# Mutating a minibinder against an Edaphobacter DinB family protein

The target was a DinB family protein from Edaphobacter.

Target sequence: MNPTLRRLEDEFSRSLRGLTAPQTQLHPHRNPARWNICQITQHLLLTYSSTTSAIEARMAKGTPTRSRATLSQLIAQLFVIRLGLLPSRREAPPAVTPSANPAHPHPDGDALISAFSTALATMEELLERAEGHFTSTPCLSHFALGPLNIAQWRRFHLVHGRHHIRQITAIRREYRL

Starting binder: MKLLDRLFWRRRMRKRKRRLLRAMASAEDSDPDGGVVRVLRSMPEEQQDALIEQLLSDFFPDA

Predicted complex (target, then binder):
């Protein structure tokens, strides 16, 4: 696995280690309307599945995106890709919004880590193949960031993943886990 | 809105704008294909301020 995504996998695994099934259902104490740990993980899995599907479709076309980045998108790339900052006030699009209904049985931390590692490996396999075809050429547009090359997509997922890992870590801290 | 509150808001916004532009310029100096700050500064001031307010809201909502 590429070092960027391996780092993400390691950081995520550490954030989930040792959690029991009931503990993955914990919400932020101060904001119980926000996602619990399991929902945060599901959002990440949906995000990787969305990228995998989009890369598959782009590979089937055989050509990179013709889209050009807007000024706003170039600025967003600067913040996200270069500075490692993610916008904090955006709501998730419906396609990557986790279910409000809990999965049954509730997964423990190890089950979530396993699902995360599987989804990340599946996405990386597609990213590697797409990188072989497109090299460093921007090939797939991100809705907010515009056209990115494959290395920038991996960097986006690291930055995005770290944002949500901080949310998981904050929940653990609130409950002294 | 009271007059003093408006003055504090304007002063705070100027400071935040300066910090944002400095951060962007620093990040571009690490990128040989940069130039985004130059393009932003070439826009009419009202357009610059609107974009900067959106960026501050998106990336630094409470800073």
């Amino acid at each position: 696995m590429n070092p960027t995504l391996r780092r993400l996998e390691d950081e995520f695994s550490r954030s989930l280690r040792g959690l029991t099934a009931p503990q993955t259902q914990l919400h932020p104490h101060r904001n119980p309307a926000r996602w619990n740990i399991c929902q945060i993980t599901q959002h990440l899995l949906l995000t990787y599945s969305s990228t995998t599907s989009a890369i598959e479709a782009r590979m089937a076309k055989g050509t990179p995106t013709r889209s050009r980045a807007t000024l706003s998108q170039l600025i967003a790339q600067l913040f996200v890709i270069r500075l490692g900052l993610l916008p904090s006030r955006r709501e998730a699009p419906p396609a990557v919004t986790p279910s409000a209904n809990p999965a049954h049985p509730h997964p423990d931390g190890d089950a979530l880590i396993s699902a995360f590692s599987t989804a990340l490996a599946t996405m990386e396999e597609l990213l590697e193949r797409a990188e072989g075809h497109f090299t460093s050429t921007p090939c797939l547009s991100h809705f907010a960031l515009g056209p990115l090359n494959i290395a920038q997509w991996r960097r986006f997922h690291l930055v995005h993943g770290r944002h949500h890992i901080r949310q998981i870590t904050a929940i653990r801290r609130e409950y002294r886990l | 809105m009271k007059l003093l509150d408006r003055l504090f808001w304007r002063r705070r916004m100027r400071k935040r704008k300066r910090r944002l532009l400095r951060a962007m310029a620093s990040a571009e100096d690490s990128d040989p294909d940069g130039g985004v700050v130059r393009v932003l500064r070439s826009m009419p001031e009202e357009q610059q301020d609107a974009l900067i307010e959106q960026l501050l809201s998106d990336f630094f909502p409470d800073a």

Nothing was measured in a lab: every structure and every outcome was a computer prediction.

## Round 1: Leu40Trp and Phe59Ile

Leu40Trp in the binder's helix 2, paired with Phe59Ile in helix 3, lowered predicted affinity. One hydrophobic side chain grew and the other lost its ring. Neither the starting design nor this variant could be placed reliably on the target, so contacts offered no explanation. The starting design remained the incumbent, the best so far.

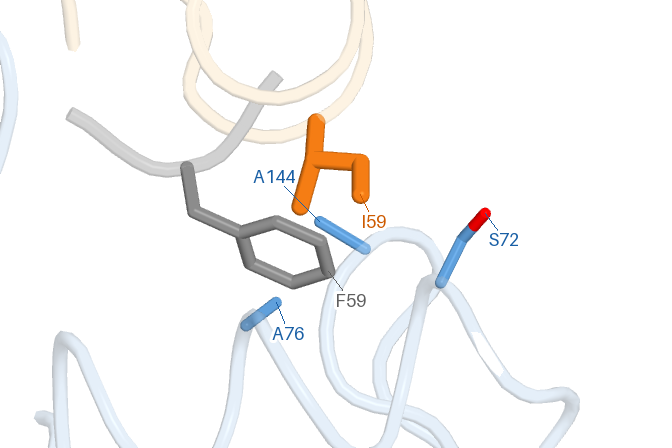
Phe59Ile with target Ser72, Ala76 and Ala144, the old binder laid onto the new pose; the old side chain is gray, the new one orange and target residues blue. Throughout, dashed lines are the polar contacts of just the one model drawn; the discussion ignores those that don't recur across predictions.

## Round 2: Leu40Tyr and Pro61Asp

With Leu40Tyr in helix 2 and Pro61Asp in the binder's C-terminal loop, predicted affinity fell. The pair added a polar aromatic ring and a negative charge, but the binding mode stayed uncertain, and both were dropped.

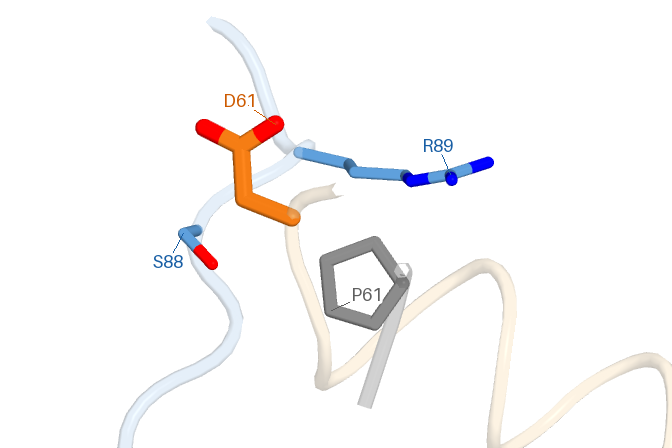
Pro61Asp with target Ser88 and Arg89.

## Round 3: Leu55His

Leu55His, alone in helix 3, reduced predicted affinity. Histidine offered hydrogen bonding that leucine lacked, but no dependable complex emerged to show whether it found a partner. The incumbent stood.

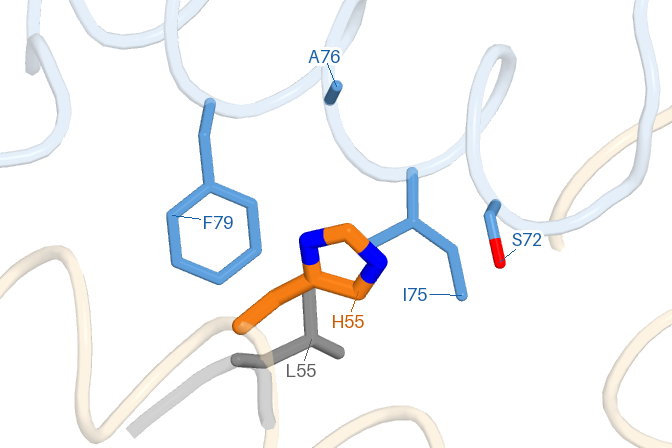
Leu55His with target Ser72, Ile75, Ala76 and Phe79.

## Round 4: Leu55Arg and Pro61Asp

Leu55Arg was combined with Pro61Asp, and predicted affinity fell. Charges replaced nonpolar residues in helix 3 and the following loop. The binder's placement remained unresolved, as did the cause, and neither mutation was kept.

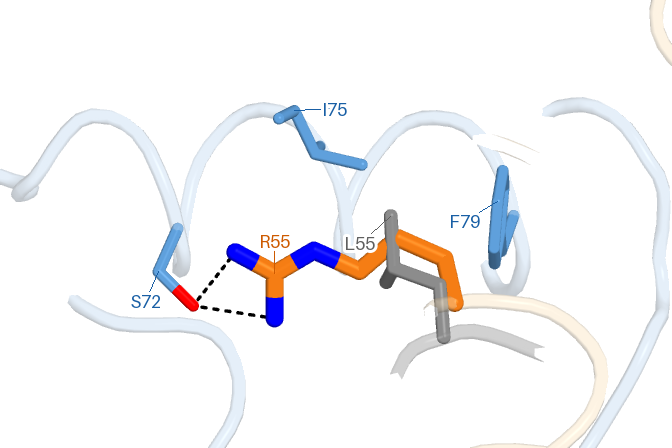
Leu55Arg with target Ser72, Ile75 and Phe79.

## Round 5: Ala23Leu

Ala23Leu in helix 1 raised predicted affinity sharply. For the first time the binder took a well-defined position, with its Leu23 resting against target Leu83. Leucine reaches farther than alanine while still suiting a helix, so it probably completed a hydrophobic surface facing the target's nonpolar helical stretch. Made alone, this mutation could be credited with the gain, and the variant became the incumbent.

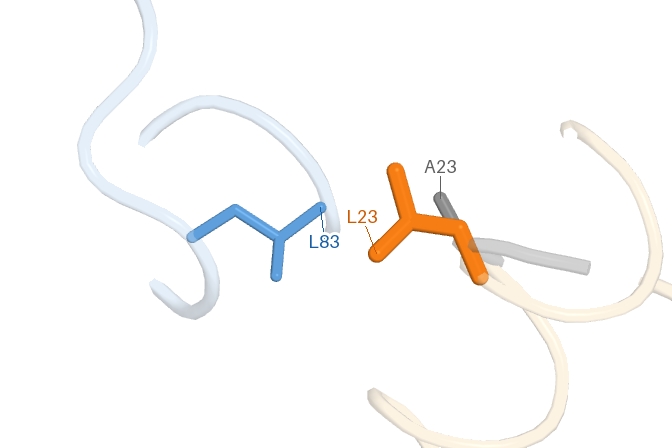
Ala23Leu with target Leu83.

## Round 6: Val36Asp and Phe59Tyr

After Val36Asp in helix 2 and Phe59Tyr in helix 3, predicted affinity fell steeply. In the incumbent, binder Val36 lay against target Leu74 and Ile75, while binder Phe59 nestled among target Phe79, Leu85, Leu86 and Pro87. The variant had no reliable placement and was discarded. Burying a carboxylate or a hydroxyl among such nonpolar groups is costly, so either mutation could have been responsible.

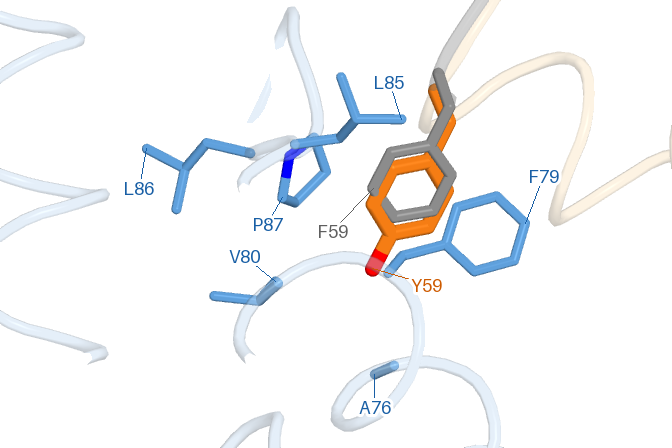
Phe59Tyr with target Phe79, Val80, Leu85, Leu86 and Pro87.

## Round 7: Leu20Phe

Leu20Phe in helix 1 brought predicted affinity down. Both side chains touched target Phe79. Elsewhere, binder Leu23, Leu51 and Phe59 gained contacts with target Phe79, Leu71 and Ala76, respectively, while binder Asp58 lost a backbone hydrogen bond to target Ser88. That loss may have outweighed the added packing in this background. Leu20 stayed.

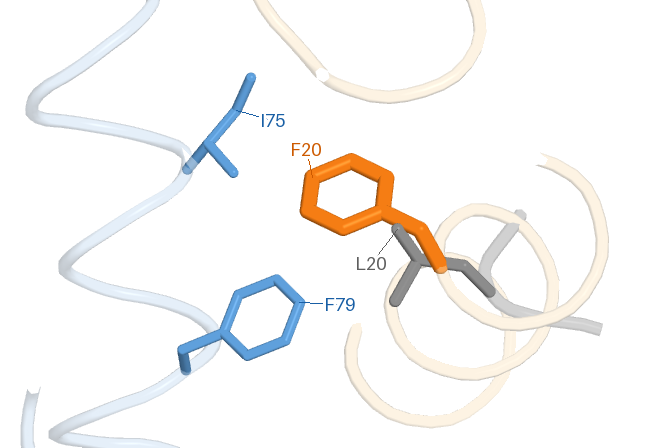
Leu20Phe with target Ile75 and Phe79.

## Round 8: Leu23Ala and Ala27Gly

Leu23Ala and Ala27Gly, both in helix 1, caused a large fall in predicted affinity. Binder Leu23 had met target Leu83, and binder Ala27 had met target Leu78 and Leu83. Trimming both left the complex ill-defined. Undoing round 5 was plausibly enough, although glycine may also have loosened the helix. The incumbent was retained.

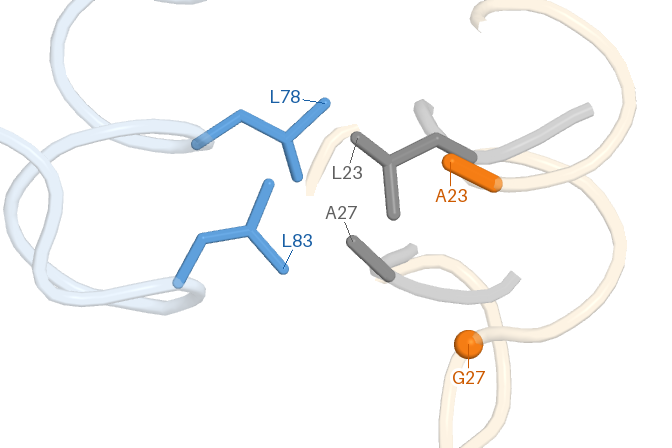
Ala27Gly and Leu23Ala with target Leu78 and Leu83, the variant laid onto the earlier design's pose.

## Round 9: Val39Gln and Leu55His

Val39Gln in helix 2 came with Leu55His in helix 3, and predicted affinity rose. Binder Gln39 kept valine's contact with target Leu71. Where binder Leu55 had touched only target Ile75, histidine lay against Ser72, Ile75 and Phe79 and hydrogen-bonded to the Ser72 backbone. Binder Val36 also reached target Leu78, and binder Leu40 and Met43 reached target Leu71.

Histidine's mix of flat ring and polar nitrogens seemed to suit this site. Its opposite showing in round 3 suggested that it needed an already seated binder, or that Gln39 supplied the gain. Both mutations were carried forward.

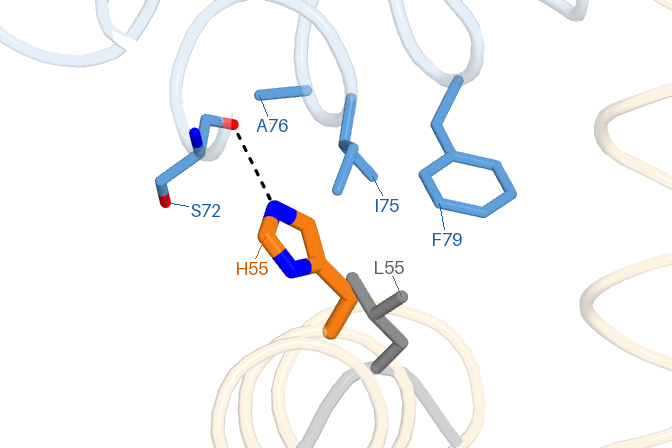
Leu55His with target Ser72, Ile75, Ala76 and Phe79.

## Round 10: Glu28Pro and Met43Arg

The loop mutations Glu28Pro and Met43Arg sent predicted affinity far lower. Binder Glu28 had grazed target Leu78, whereas proline brushed target Arg82 and Leu83. Binder Arg43, like methionine, touched target Leu71. These small shifts did little to explain the fall; a stiffened loop or a charge beside leucine might have contributed. Neither mutation was kept.

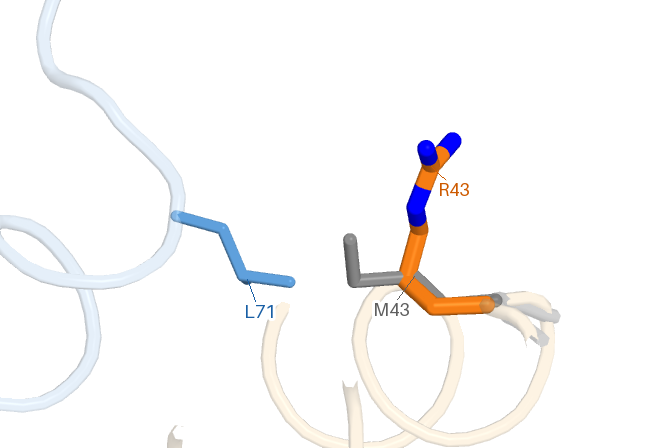
Met43Arg with target Leu71.

## Round 11: Gln39Glu

With Gln39Glu alone in helix 2, predicted affinity plunged. Binder Gln39 had rested on target Leu71, but the variant could not be positioned with confidence. Glutamate is nearly the same shape, and both valine and glutamine had been accommodated, so negative charge near a hydrophobic surface was the likely problem. Gln39 remained.

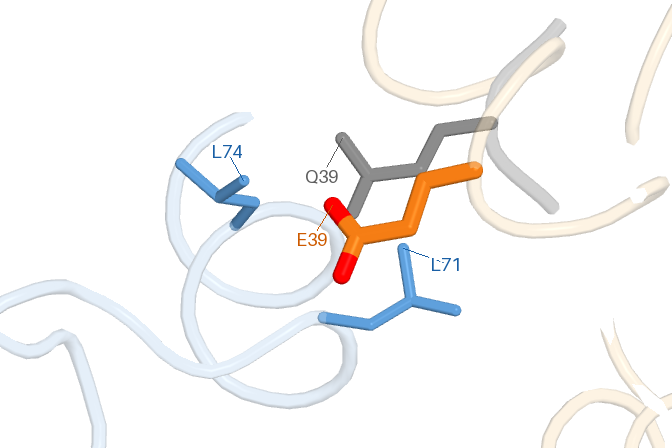
Gln39Glu with target Leu71 and Leu74.

## Round 12: Leu40Pro and Asp58Pro

Leu40Pro and Asp58Pro put prolines into helices 2 and 3, and predicted affinity fell heavily. Binder Leu40 had contacted target Leu71. Binder Asp58 had made a backbone-to-backbone hydrogen bond with target Ser88 and a salt bridge with target Arg90. Proline lacks both charge and an amide hydrogen, and may have disrupted either helix. The variant had no settled binding mode and was rejected.

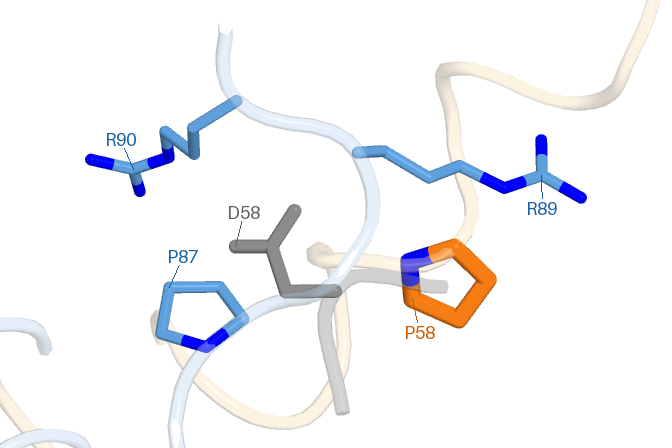
Asp58Pro with target Pro87, Arg89 and Arg90, the variant laid onto the earlier design's pose.

## Round 13: Leu20Phe and Gln54Lys

Leu20Phe in helix 1, now joined by Gln54Lys in helix 3, raised predicted affinity. Binder Phe20 kept leucine's contact with target Phe79. Binder Gln54 had hydrogen-bonded to target Ser72, whereas lysine sat near the like charge of target Arg90, so the contacts did not explain the gain. Given round 7, either Lys54 helped or the mutations from round 9 had changed how phenylalanine fitted. The pair entered the incumbent.

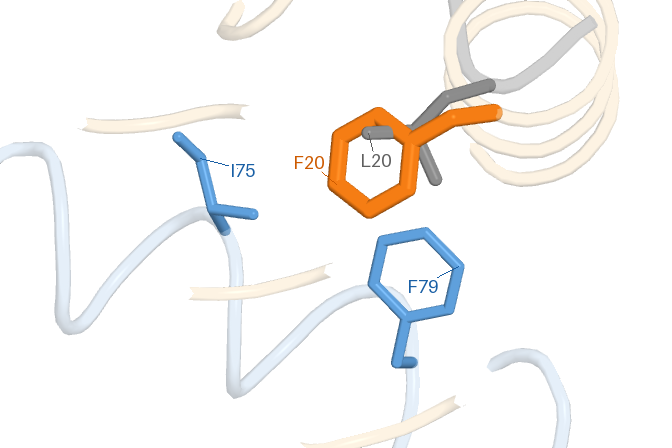
Leu20Phe with target Ile75 and Phe79.

## Round 14: Glu28Asp and Asp58Glu

Glu28Asp shortened an acidic loop residue, Asp58Glu lengthened one in helix 3, and predicted affinity rose. Binder Asp28 still touched target Leu78. Binder Glu58 preserved the backbone pairing with target Ser88 and the salt bridge to target Arg90, and added a further backbone hydrogen bond to Ser88.

Elsewhere, binder Asp29 formed a salt bridge with target Arg82, and binder Phe20 and Pro61 reached target Ile75 and Ser88, respectively. Binder Met24, Met43 and His55 lost their respective contacts with target Ile75, Leu71 and Ala76. Better polar pairing around the hydrophobic patch may have driven the gain, though neither mutation was tested alone. Both were kept.

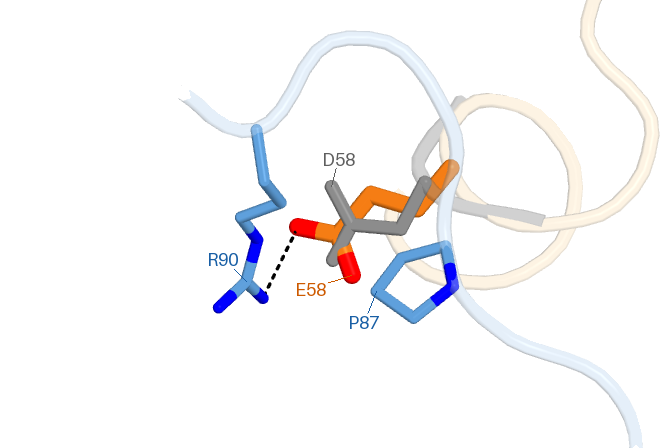
Asp58Glu with target Pro87 and Arg90.

## Round 15: Met24Trp and Leu51Phe

Met24Trp in helix 1 and Leu51Phe in helix 3 lowered predicted affinity greatly. Binder Met24 had fitted against target Leu78 and Phe79, and binder Leu51 against target Leu71, Ser72 and Ile75. The variant's placement was uncertain, perhaps because one or both rings crowded sites that were already filled. The incumbent held.

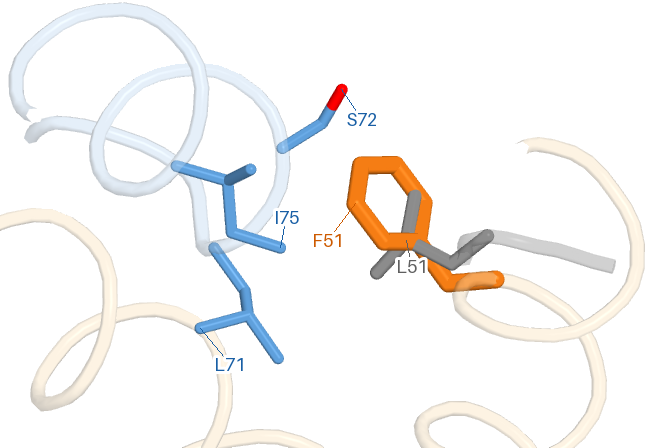
Leu51Phe with target Leu71, Ser72 and Ile75, the variant laid onto the earlier design's pose.

## Round 16: Asp28Glu and Leu51Ala

When Asp28Glu in the loop accompanied Leu51Ala in helix 3, predicted affinity dropped sharply. Neither new residue stayed in contact with the target. The salt bridge from binder Asp29 to target Arg82 disappeared, as did binder Phe20's contact with target Ile75 and binder Glu58's added bond to target Ser88. New contacts, including a hydrogen bond from binder Ser30 to target Arg82, did not appear to compensate.

Earlier incumbents had carried Glu28, so the loss of leucine's packing was the likelier cause. Both mutations were discarded.

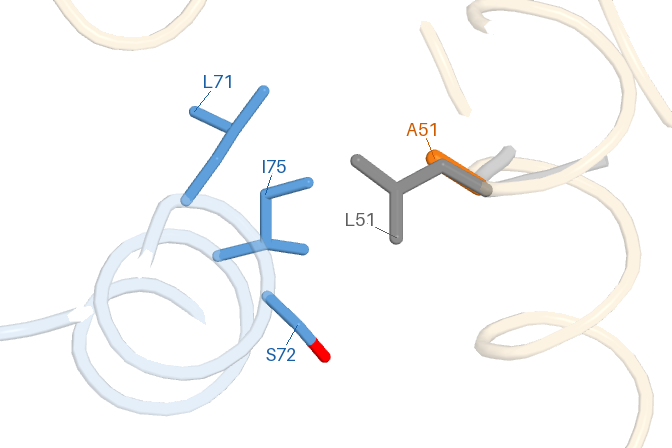
Leu51Ala with target Leu71, Ser72 and Ile75.

## Round 17: Phe20Val and Asp28Met

Phe20Val in helix 1 and Asp28Met in the following loop produced a steep fall in predicted affinity. Binder Phe20 had spanned target Ile75 and Phe79, and binder Asp28 had touched target Leu78. Valine, shorter and less suited to helices, may have left a gap, while methionine may have altered the loop. No trustworthy arrangement emerged, and the incumbent stayed.

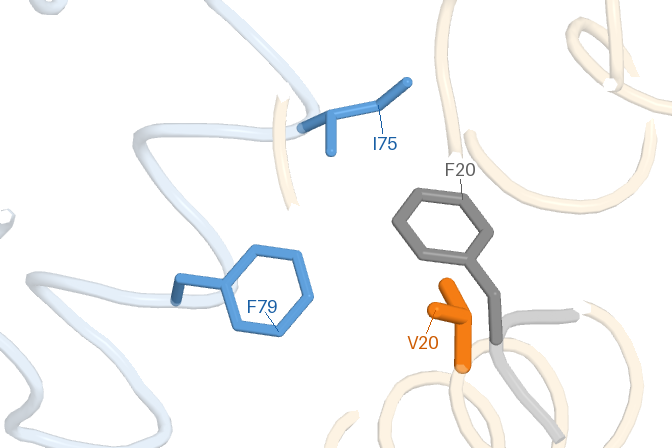
Phe20Val with target Ile75 and Phe79.

## Round 18: Asp28Val and Pro61Asp

With the loop mutations Asp28Val and Pro61Asp, predicted affinity fell far below the incumbent's. Binder Asp28 and Pro61 had leaned on target Leu78 and Ser88, respectively, but the variant lacked a clear binding mode. Either original residue might have shaped its loop to support the polar contacts nearby. Both were retained.

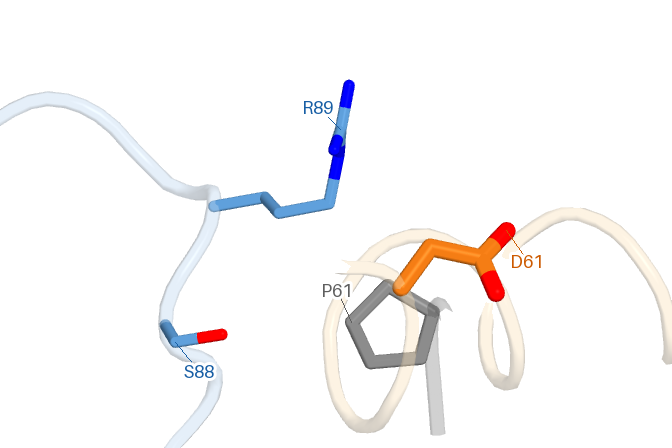
Pro61Asp with target Ser88 and Arg89.

## Round 19: Leu40Phe and Phe59Val

Leu40Phe in helix 2 and Phe59Val in helix 3 lowered predicted affinity. The binder sat differently, and its residue 40 moved from target Leu71 to Ile75. Binder Phe59 had been surrounded by target Phe79, Val80, Leu85, Leu86 and Pro87, whereas valine lay against target Arg89 and Arg90. Losing the ring may have released an anchor, although added bulk at position 40 could also have shifted the binder. The pair was dropped.

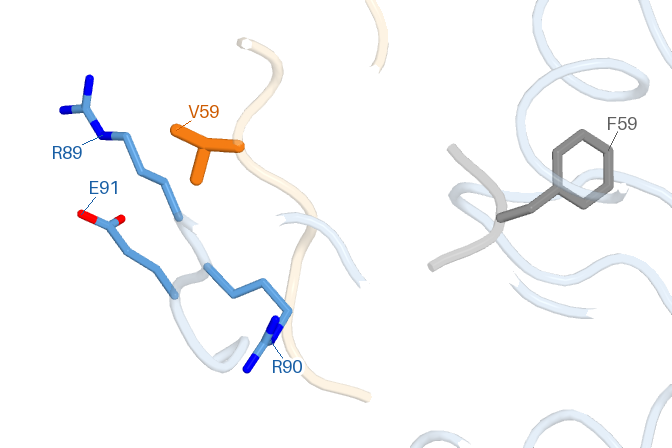
Phe59Val with target Arg89, Arg90 and Glu91, the old binder laid onto the new pose.

## The final design

The best design was the incumbent from round 14, with a confidently modelled interface and predicted affinity far above the start. It carried Leu20Phe, Ala23Leu, Glu28Asp, Val39Gln, Gln54Lys, Leu55His and Asp58Glu.

Final binder: MKLLDRLFWRRRMRKRKRRFLRLMASADDSDPDGGVVRQLRSMPEEQQDALIEKHLSEFFPDA

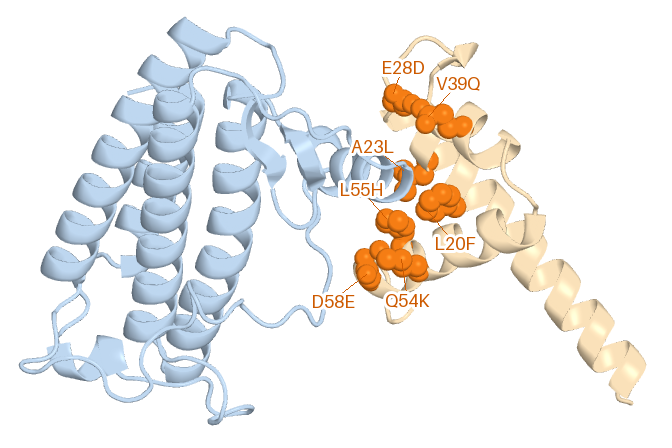
The whole final complex, with the target pale blue, the binder pale orange and side chains that differ from the start as orange spheres.

## What this target wants from a binder

The predictions favored hydrophobic coverage of the target's helical stretch from Leu71 to Leu83. The clearest evidence was for leucine at binder position 23, against target Leu83. Binder Phe20, Met24, Ala27, Val36, Leu40 and Leu51 extended that surface, while the aromatic Phe59 and Phe60 covered target Phe79 and the loop around Leu85.

At the edges, the favored binder had neutral Gln39 on target Leu71, His55 hydrogen-bonding to target Ser72, and acidic Asp29 and Glu58 pairing with target Arg82 and Arg90. It also had a short Asp28 beside target Leu78 and a backbone link to target Ser88. Every retained mutation except Ala23Leu arrived in a pair, and Phe20 and His55 had each lowered predicted affinity alone in earlier backgrounds, so their value appeared to depend on context.

The predictions disfavored negative charge at binder position 39. With less certainty, because the mutations were paired, they also argued against charge at 36, 43 or 61, prolines in the contacting helices, shrinking residues 20, 23, 27, 51 or 59, and bulky rings at 24, 40 or 51.